# An antibody Fv against a DUF4911 protein

The surface this antibody covers is a patch of β-strands and adjoining loops, where exposed hydrophobic side chains lie among charged ones. It belongs to a DUF4911 domain-containing protein from a Nitrospinota bacterium. Every structure and binding outcome here is a computed prediction, and none comes from an experiment.

Target: MSLAHKPASTRAQRILLRCAPSVIADVHAIVEACDNVAVVRTLDPEQSVVEIIATPDTFADALGLAQSLERILGAEILHPRPGAASGN

Starting design: VH: EVKLVESGGGLVQPGGSLKLSCAASGITSDDTLDSWVRQTPEKRLEWVAYIIPSVDLTYYPDTVKGRFTISRDNAKNSLYLQMSSLRSEDTAMYYCARDWLYYESDTDMEVWGAGTTVTVSS VL: DIQMTQSPSSLSASLGGKVTITCKASQDISVFLAWYQHKPGKGPRLLIQYATDLAPDIPSRFTGSGSGRDYSFSISNLEPEDIAIYYCLQSETLPTFGGGTQLEIK

In silico complex, binder last:
Amino acid sequence: MSLAHKPASTRAQRILLRCAPSVIADVHAIVEACDNVAVVRTLDPEQSVVEIIATPDTFADALGLAQSLERILGAEILHPRPGAASGN
Amino acid sequence: EVKLVESGGGLVQPGGSLKLSCAASGITSDDTLDSWVRQTPEKRLEWVAYIIPSVDLTYYPDTVKGRFTISRDNAKNSLYLQMSSLRSEDTAMYYCARDWLYYESDTDMEVWGAGTTVTVSS
Amino acid sequence: DIQMTQSPSSLSASLGGKVTITCKASQDISVFLAWYQHKPGKGPRLLIQYATDLAPDIPSRFTGSGSGRDYSFSISNLEPEDIAIYYCLQSETLPTFGGGTQLEIK
Repeated sequence: MSLAHKPASTRAQRILLRCAPSVIADVHAIVEACDNVAVVRTLDPEQSVVEIIATPDTFADALGLAQSLERILGAEILHPRPGAASGN
Repeated sequence: EVKLVESGGGLVQPGGSLKLSCAASGITSDDTLDSWVRQTPEKRLEWVAYIIPSVDLTYYPDTVKGRFTISRDNAKNSLYLQMSSLRSEDTAMYYCARDWLYYESDTDMEVWGAGTTVTVSS
Repeated sequence: DIQMTQSPSSLSASLGGKVTITCKASQDISVFLAWYQHKPGKGPRLLIQYATDLAPDIPSRFTGSGSGRDYSFSISNLEPEDIAIYYCLQSETLPTFGGGTQLEIK
């Protein structure tokens, strides 16, 4: 997977997502299946927070993916907050 | 530009308490990941706490969980580490650090203070 | 917790030379690996993040590579200001540092 092996730039953009512990692996699998969009890590397994990291060029696609995860897996986007997109 | 200055270090006996402060200057943002990191006398670095104020997330390793509390006062642009039940192995230089959840320019980068010394000794 | 095994613990090299430091993680950390420089009287300084990505204003003579569990960091064209302790840091989970490498210039 080319994006997973390419480092993000120093301008990396972060999306924080809370989800049920039972779907953390599904979040990882879905993000990793979307070539060249983002990389993902579990920021805190106890508080069930996942971090999706994208470049400025892929951020819109990564955010769209995170919004799909809200609908599909019941996840909650913690950052960026609704209405904070101007701060990108 | 943002600068971080730690204070509140000193000599304390085992079982004692100490509160470290980290004053930030420059531009304020709630979309940060703020941390305390320590360097032991053996020159090992340890991440001892972090906080993401915008999502009310805090985290601690088992070595300090229950004894240390990280907090942030956004109005004062200050970060704190409340330490209690101190042990000799908590002796270290303590650094605060700030990273951003998003960057506005290519020159933005995480910022570190120069540290404050905590010595736990009888 | 993920343990980082950093090697060597110390090394000595000549000005203008090249050194390489390695870190091995106890489990796969994808590319969530950073390299830091630390000098007395100053805070740690980020050099490389995401295994290979130079931090702002870091010269290209600093390089990083690796993935999975095995990571390398090199400094070429060594300068006197490179005398420091170097650390890797994984951040796939709770951040943990390697044991550090003291670099001396002879």

The prefixes H: and L: mark the binder's heavy and light chains, and target residues have no prefix. Numbering is sequential along each chain, rather than following an antibody scheme. Each step modifies the best design so far and is compared with it.

## H:D31N/H:L57D/H:L101Q

Does H:D31N/H:L57D/H:L101Q damage the interface? Yes, predicted binding suffers, and the variant is dropped.

Beforehand, H:D31 in CDR-H1 and H:L101 in CDR-H3 rest against H79, while H:L57 in CDR-H2 lies on D44, Q47 and V49. The variant has no reliable pose. Making these leucines polar may sacrifice packing, but no single substitution can be blamed.

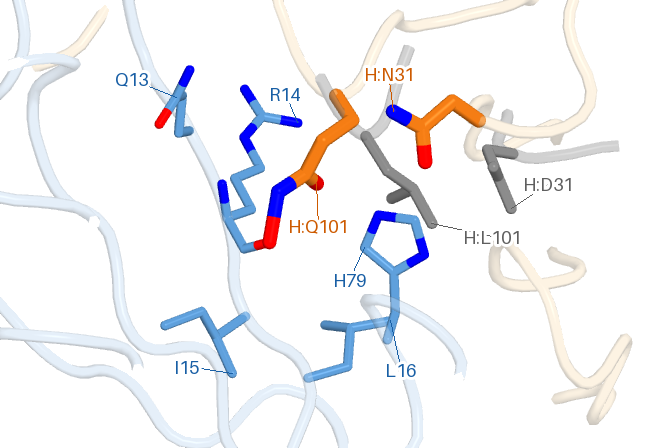
H:L101Q and H:D31N near R14, L16 and H79, with old side chains gray, new ones orange and target residues blue. Dashes in these pictures mark polar contacts in a single prediction; the text counts only contacts that most of the models share.

## H:Y59L/H:D106E/L:F32D/L:Q49Y

Is H:Y59L/H:D106E/L:F32D/L:Q49Y an improvement? No, it is a predicted regression, and is set aside.

Originally H:Y59 meets D44, H:D106 meets R11, and framework residue L:Q49 grazes T10. L:F32 in CDR-L1 covers V39, V40, R41 and I53. The new complex cannot be placed with confidence, though a charge on that largely hydrophobic patch is a plausible culprit.

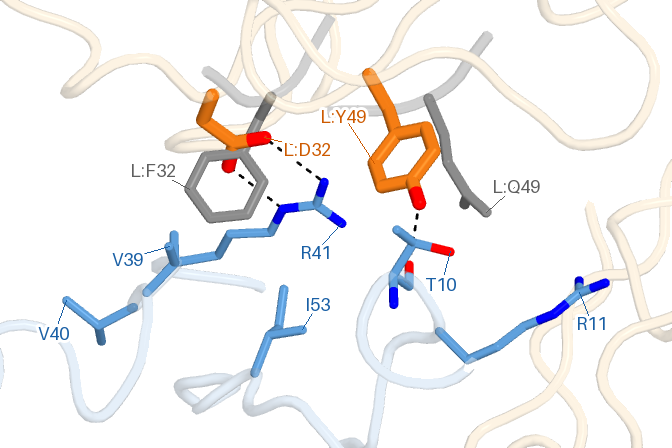
L:F32D and L:Q49Y with T10, V39, V40, R41 and I53.

## H:D31R

How does H:D31R alter the interaction? It is predicted to diminish it, so aspartate stays.

A short acid against H79 becomes a long base, and the pose becomes uncertain. Both variants lacking this aspartate fare worse, suggesting that an acid suits the neighborhood of the histidine.

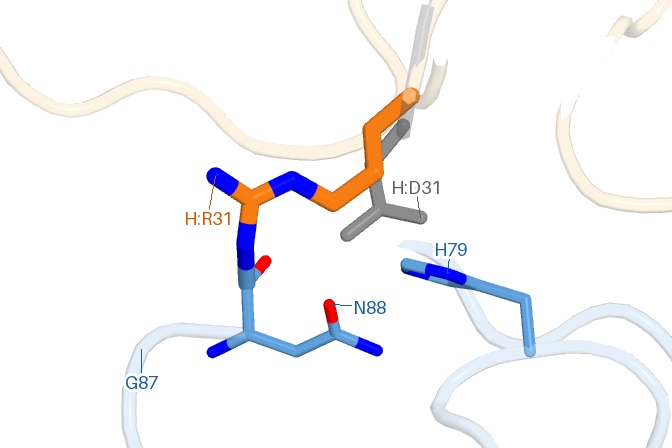
H:D31R with H79, G87 and N88.

## H:Y102Q

Would you expect H:Y102Q to help the binder engage? Yes, it should help, and it carries forward.

At this CDR-H3 position, tyrosine and glutamine both lie against Q13, so the contacts do not explain the gain. A slimmer, flexible amide may simply fit more easily.

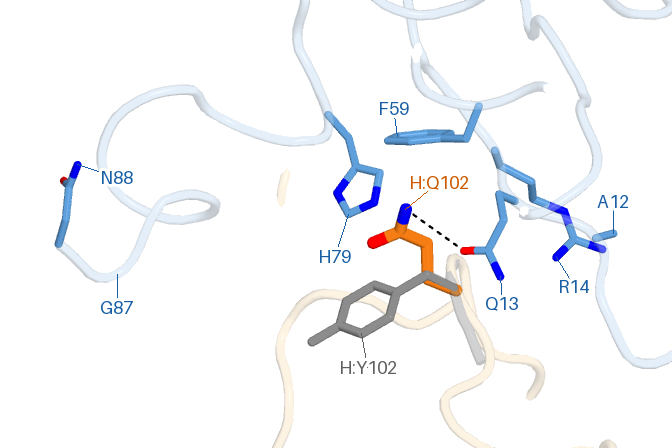
H:Y102Q with Q13, R14, F59 and H79.

## H:D106N/L:F32E/L:D53R/L:L54V

Will H:D106N/L:F32E/L:D53R/L:L54V keep, gain or lose binding? It is predicted to lose a great deal, and is discarded.

H:D106 gives up the charge behind its salt bridge to R11, and an acid replaces the L:F32 ring on V39, R41 and I53. In CDR-L2, L:D53 and L:L54 previously lie by A8 and S9. No dependable pose emerges, and the causes cannot be separated.

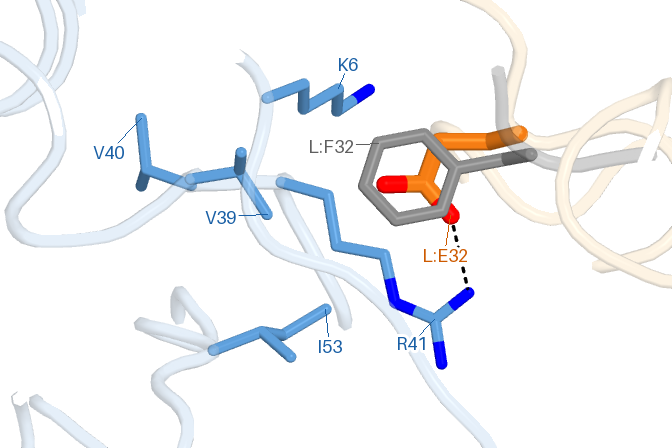
L:F32E with V39, V40, R41 and I53.

## L:F32W

True or false: L:F32W costs some binding? True, a loss is predicted, and phenylalanine remains.

Tryptophan is still aromatic, yet the modelled placement becomes unreliable. The space over V39, R41 and I53 apparently demands a particular shape as well as hydrophobicity.

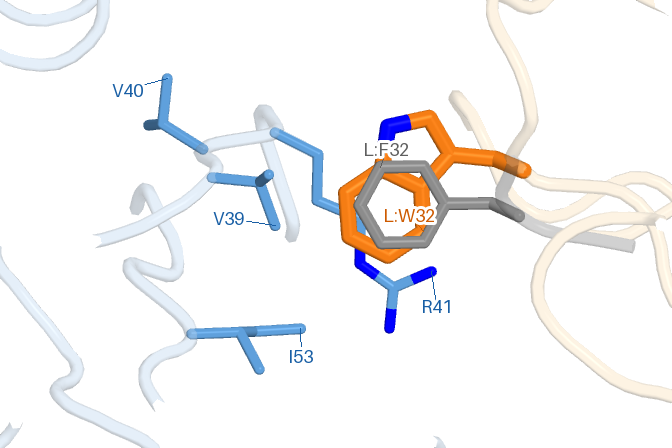
L:F32W with V39, V40, R41 and I53.

## H:Y103P

Does H:Y103P harm the interface? No, it likely benefits binding, and is adopted.

Tyrosine only skims the stretch from S9 to R14. Proline settles against R11 and A12, and its backbone hydrogen-bonds to Q13. Nearby, H:Q102 moves from Q13 to H79, and H:D106 trades packing against R11 for a hydrogen bond to T10. Proline restricts backbone rotation and may hold CDR-H3 in a suitable shape.

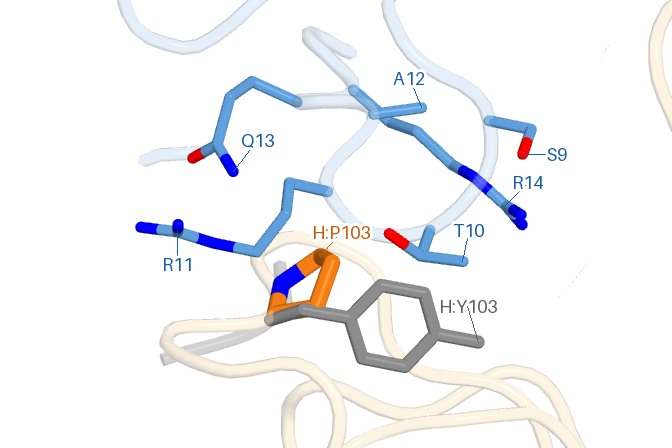
H:Y103P with R11, A12, Q13 and R14.

## H:L57S/H:Y59N/L:D53N/L:E92W

Does H:L57S/H:Y59N/L:D53N/L:E92W improve binding? No, the prediction is about even, and these substitutions are left behind.

H:S57 exchanges leucine's broad packing for a hydrogen bond to D44, which H:N59 now only brushes. L:N53 loses a salt bridge to K6 and a hydrogen bond to the S9 backbone. Meanwhile L:W92 in CDR-L3 lies against R41, although L:S91 loses a hydrogen bond there. Gains and losses may cancel.

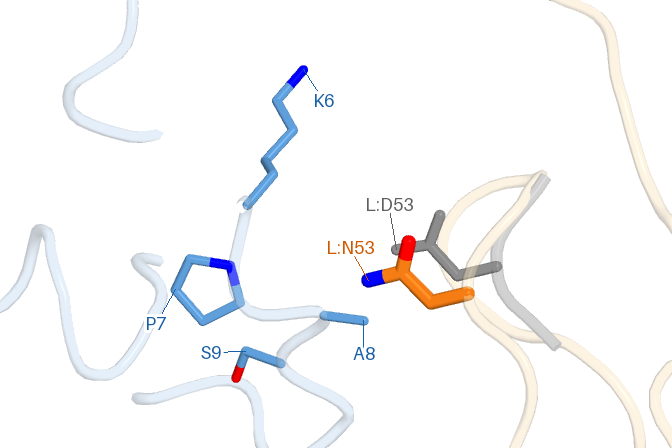
L:D53N with K6, A8 and S9.

## L:S91D/L:T93I/L:L94G

What does L:S91D/L:T93I/L:L94G do to the interaction? It is predicted to enhance it, and all three substitutions are kept.

In CDR-L3, L:D91 retains the backbone hydrogen bond to R41 and replaces serine's other hydrogen bond with a salt bridge. L:I93 reaches P45, where threonine merely grazed T42. Position L:94 makes no lasting contact either way. The pose also shifts, so credit belongs to the group.

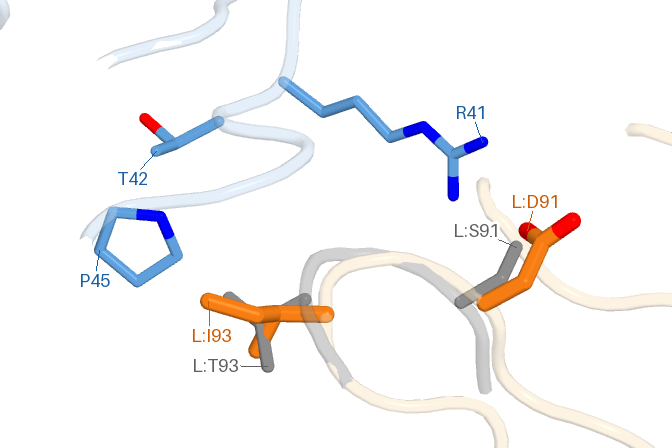
L:S91D and L:T93I with R41, T42 and P45.

## H:S54R/H:L101P/L:L54H/L:A55K

Should H:S54R/H:L101P/L:L54H/L:A55K aid engagement? No, it should hinder it severely, and it is rejected.

H:P101 preserves the backbone hydrogen bond with R14 and contact with H79, but loses leucine's packing against R14. H:Q102 also leaves F59. H:R54 now leans on H79, while L:H54 and L:K55 brush A8 and T10. These modest differences do not fully explain so large a drop, though extra positive charge may sit poorly on an arginine-bearing surface.

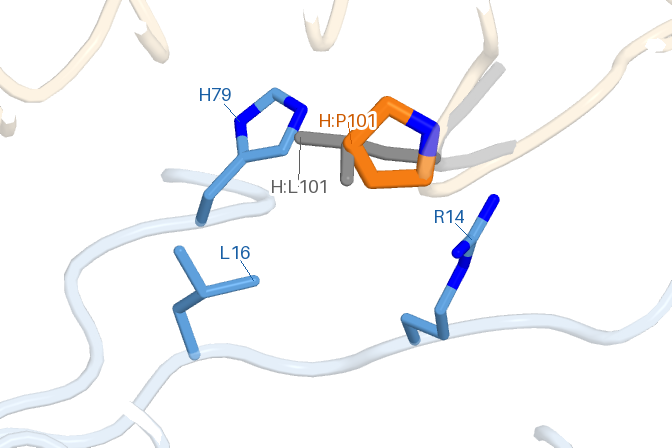
H:L101P with R14, L16 and H79.

## H:L33E/H:D56G/L:T52S/L:E92Y

Is H:L33E/H:D56G/L:T52S/L:E92Y expected to keep, gain or lose binding? It is likely to gain, and becomes the best design so far.

In CDR-H1, H:E33 forms a salt bridge with R14, which leucine only grazed, while H:D99 loses its own. L:Y92 lies against R41, hardly touched by the glutamate before it, and aromatic rings often suit arginine's flat end. H:G56 and L:S52 make no lasting contact. The arginine contacts are plausible contributors, but neither is tested alone.

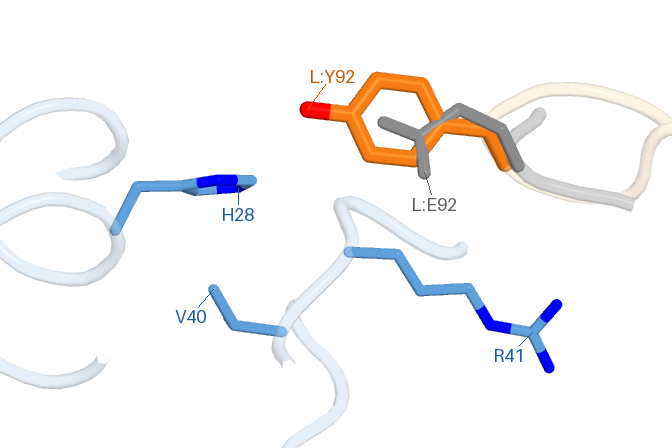
L:E92Y with H28, V40 and R41.

## H:T58I

True or false: H:T58I gives up some binding? False, predicted binding is retained, but without a gain threonine stays.

By now this CDR-H2 position only skirts D44 and Q47, and isoleucine skirts D44. H:I52 loses its packing on L16 at no evident cost. A peripheral side chain probably has little to contribute.

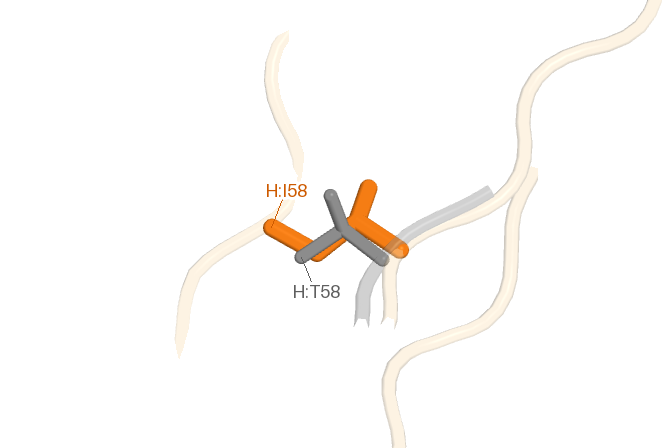
H:T58I, with no target residue near enough to draw.

## L:F32L/L:Q49L/L:D91A

Does L:F32L/L:Q49L/L:D91A weaken the interface? Yes, binding likely suffers, and the variant goes no further.

L:L32 still meets V39 and R41 but misses V40 and I53. L:A91 keeps the backbone hydrogen bond to R41 without the salt bridge, and H:Q102 loses F59. New contacts with S9, from L:L49 and the L:L54 backbone, apparently fail to compensate.

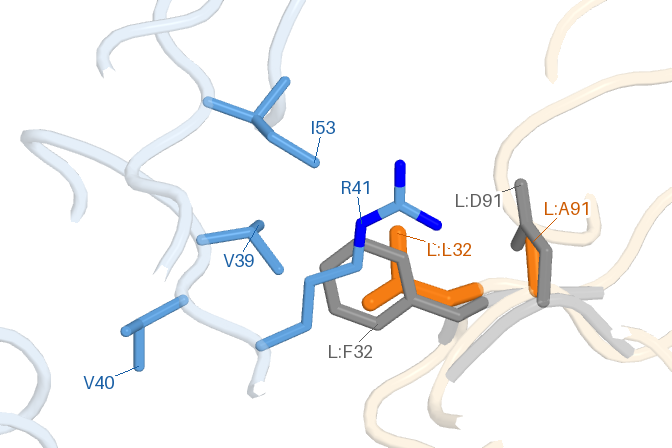
L:F32L and L:D91A with V39, V40, R41 and I53.

## L:D91S

Is L:D91S an improvement? No, predicted binding is neither better nor worse, so aspartate remains.

Serine keeps the backbone hydrogen bond to R41 and offers another hydrogen bond in place of the salt bridge. The charge therefore seems dispensable here, and the earlier CDR-L3 gain may owe more to the neighboring substitutions or the shifted pose.

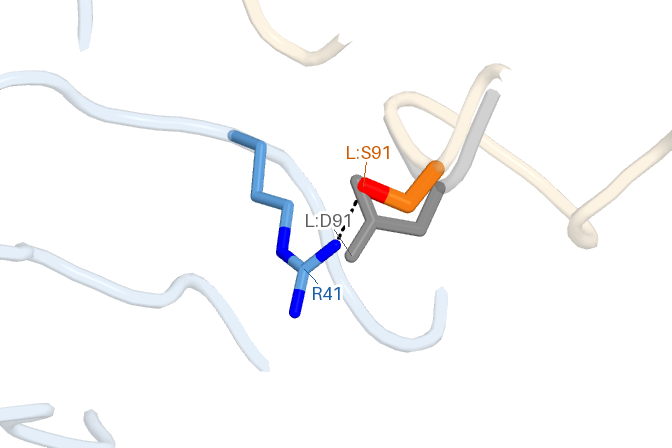
L:D91S with R41.

## H:Q102Y

How does H:Q102Y affect the interaction? It is diminished in the prediction, and glutamine is retained.

Glutamine now touches Q13, F59 and H79 and hydrogen-bonds to the R14 backbone. Tyrosine keeps only Q13 and F59, and H:P103 loses its hydrogen bond to Q13. The bulky ring probably disturbs the loop's fit along this strand, consistent with the earlier swap in the other direction.

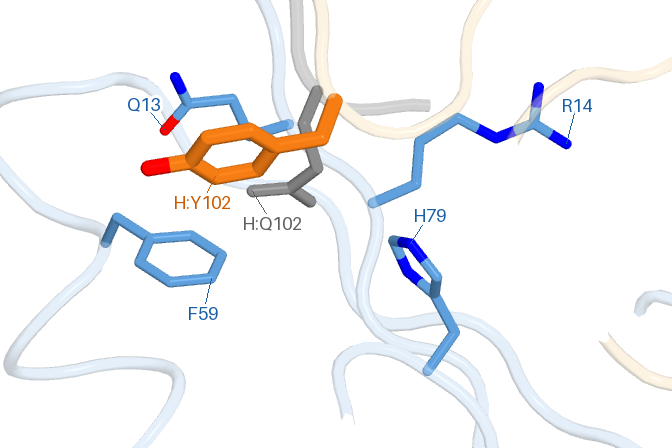
H:Q102Y with Q13, R14, F59 and H79.

## L:D53Y/L:A55I/L:P56R

Would you expect L:D53Y/L:A55I/L:P56R to help? No, it should hinder engagement, and is not taken up.

L:Y53 reaches much further than aspartate, lying against K6 and hydrogen-bonding to the backbone of L3 and K6. L:I55 brushes S9 and T10, while L:R56 loses proline's contact with T10. The target's N-terminal tail may be too mobile for new contacts there to pay off.

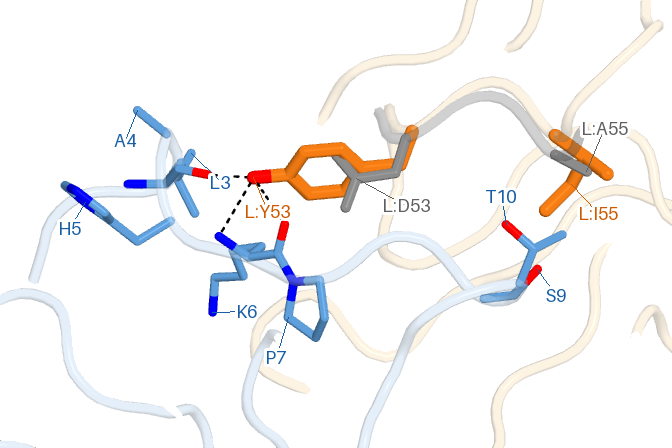
L:D53Y and L:A55I with L3, K6, S9 and T10.

## H:M109N

Does H:M109N keep, gain or lose binding? It is likely to keep it, and with no advantage methionine stays.

In CDR-H3, methionine grazes T10 and asparagine grazes R11. Neither engages closely, which probably explains the indifference.

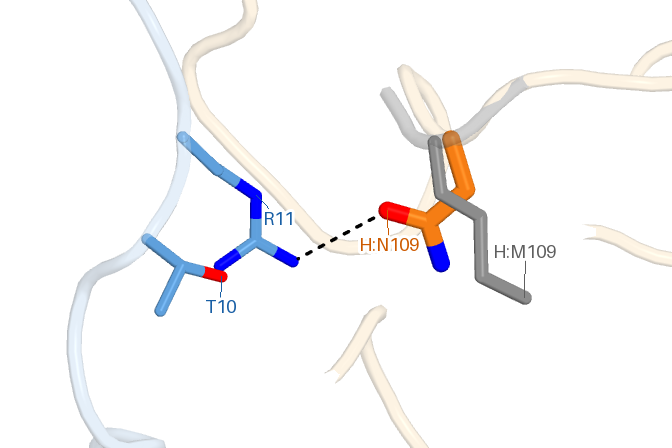
H:M109N with T10 and R11.

## What this target wants

The best design overall carries H:Y102Q, H:Y103P, L:S91D/L:T93I/L:L94G and H:L33E/H:D56G/L:T52S/L:E92Y. It is predicted to bind far better than the start, with moderate confidence in the modelled interface.

Final design: VH: EVKLVESGGGLVQPGGSLKLSCAASGITSDDTEDSWVRQTPEKRLEWVAYIIPSVGLTYYPDTVKGRFTISRDNAKNSLYLQMSSLRSEDTAMYYCARDWLQPESDTDMEVWGAGTTVTVSS VL: DIQMTQSPSSLSASLGGKVTITCKASQDISVFLAWYQHKPGKGPRLLIQYASDLAPDIPSRFTGSGSGRDYSFSISNLEPEDIAIYYCLQDYIGPTFGGGTQLEIK

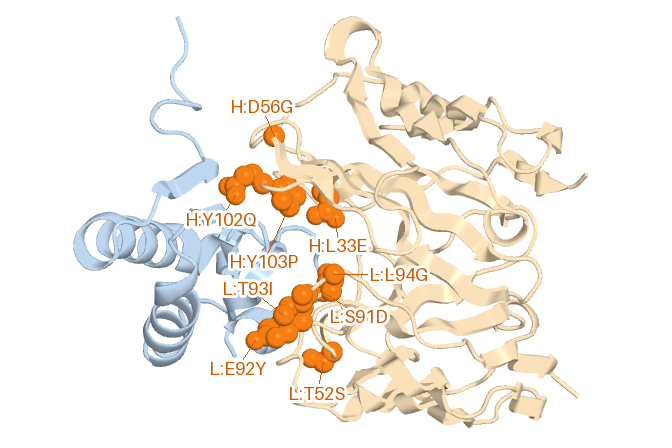
The final complex, with the target pale blue, the binder pale orange and side chains that differ from the start as orange spheres.

The predictions favor a CDR-H3 that fits closely along R11 to R14. Glutamine at H:102 and proline at H:103 have the clearest support, since each helps on its own. Beside them, H:L101 pairs with the R14 backbone and H:E33 meets its charge. H:I52 and H:V55 cover L16, H:L57 lies over L43 and V49, and H:K65 pairs with E46, though none is tested alone.

On the light chain, the predictions favor phenylalanine at L:32 over V39, V40 and I53, with L:Y50 also against I53. R41 is well served by a small polar residue at L:91, either serine or aspartate, and plausibly by an aromatic ring at L:92.

They argue against arginine at H:31, tyrosine at H:102 and tryptophan at L:32. Less directly, they discourage an acid or leucine at L:32, replacing H:L101, and reaching for the target's N-terminal tail.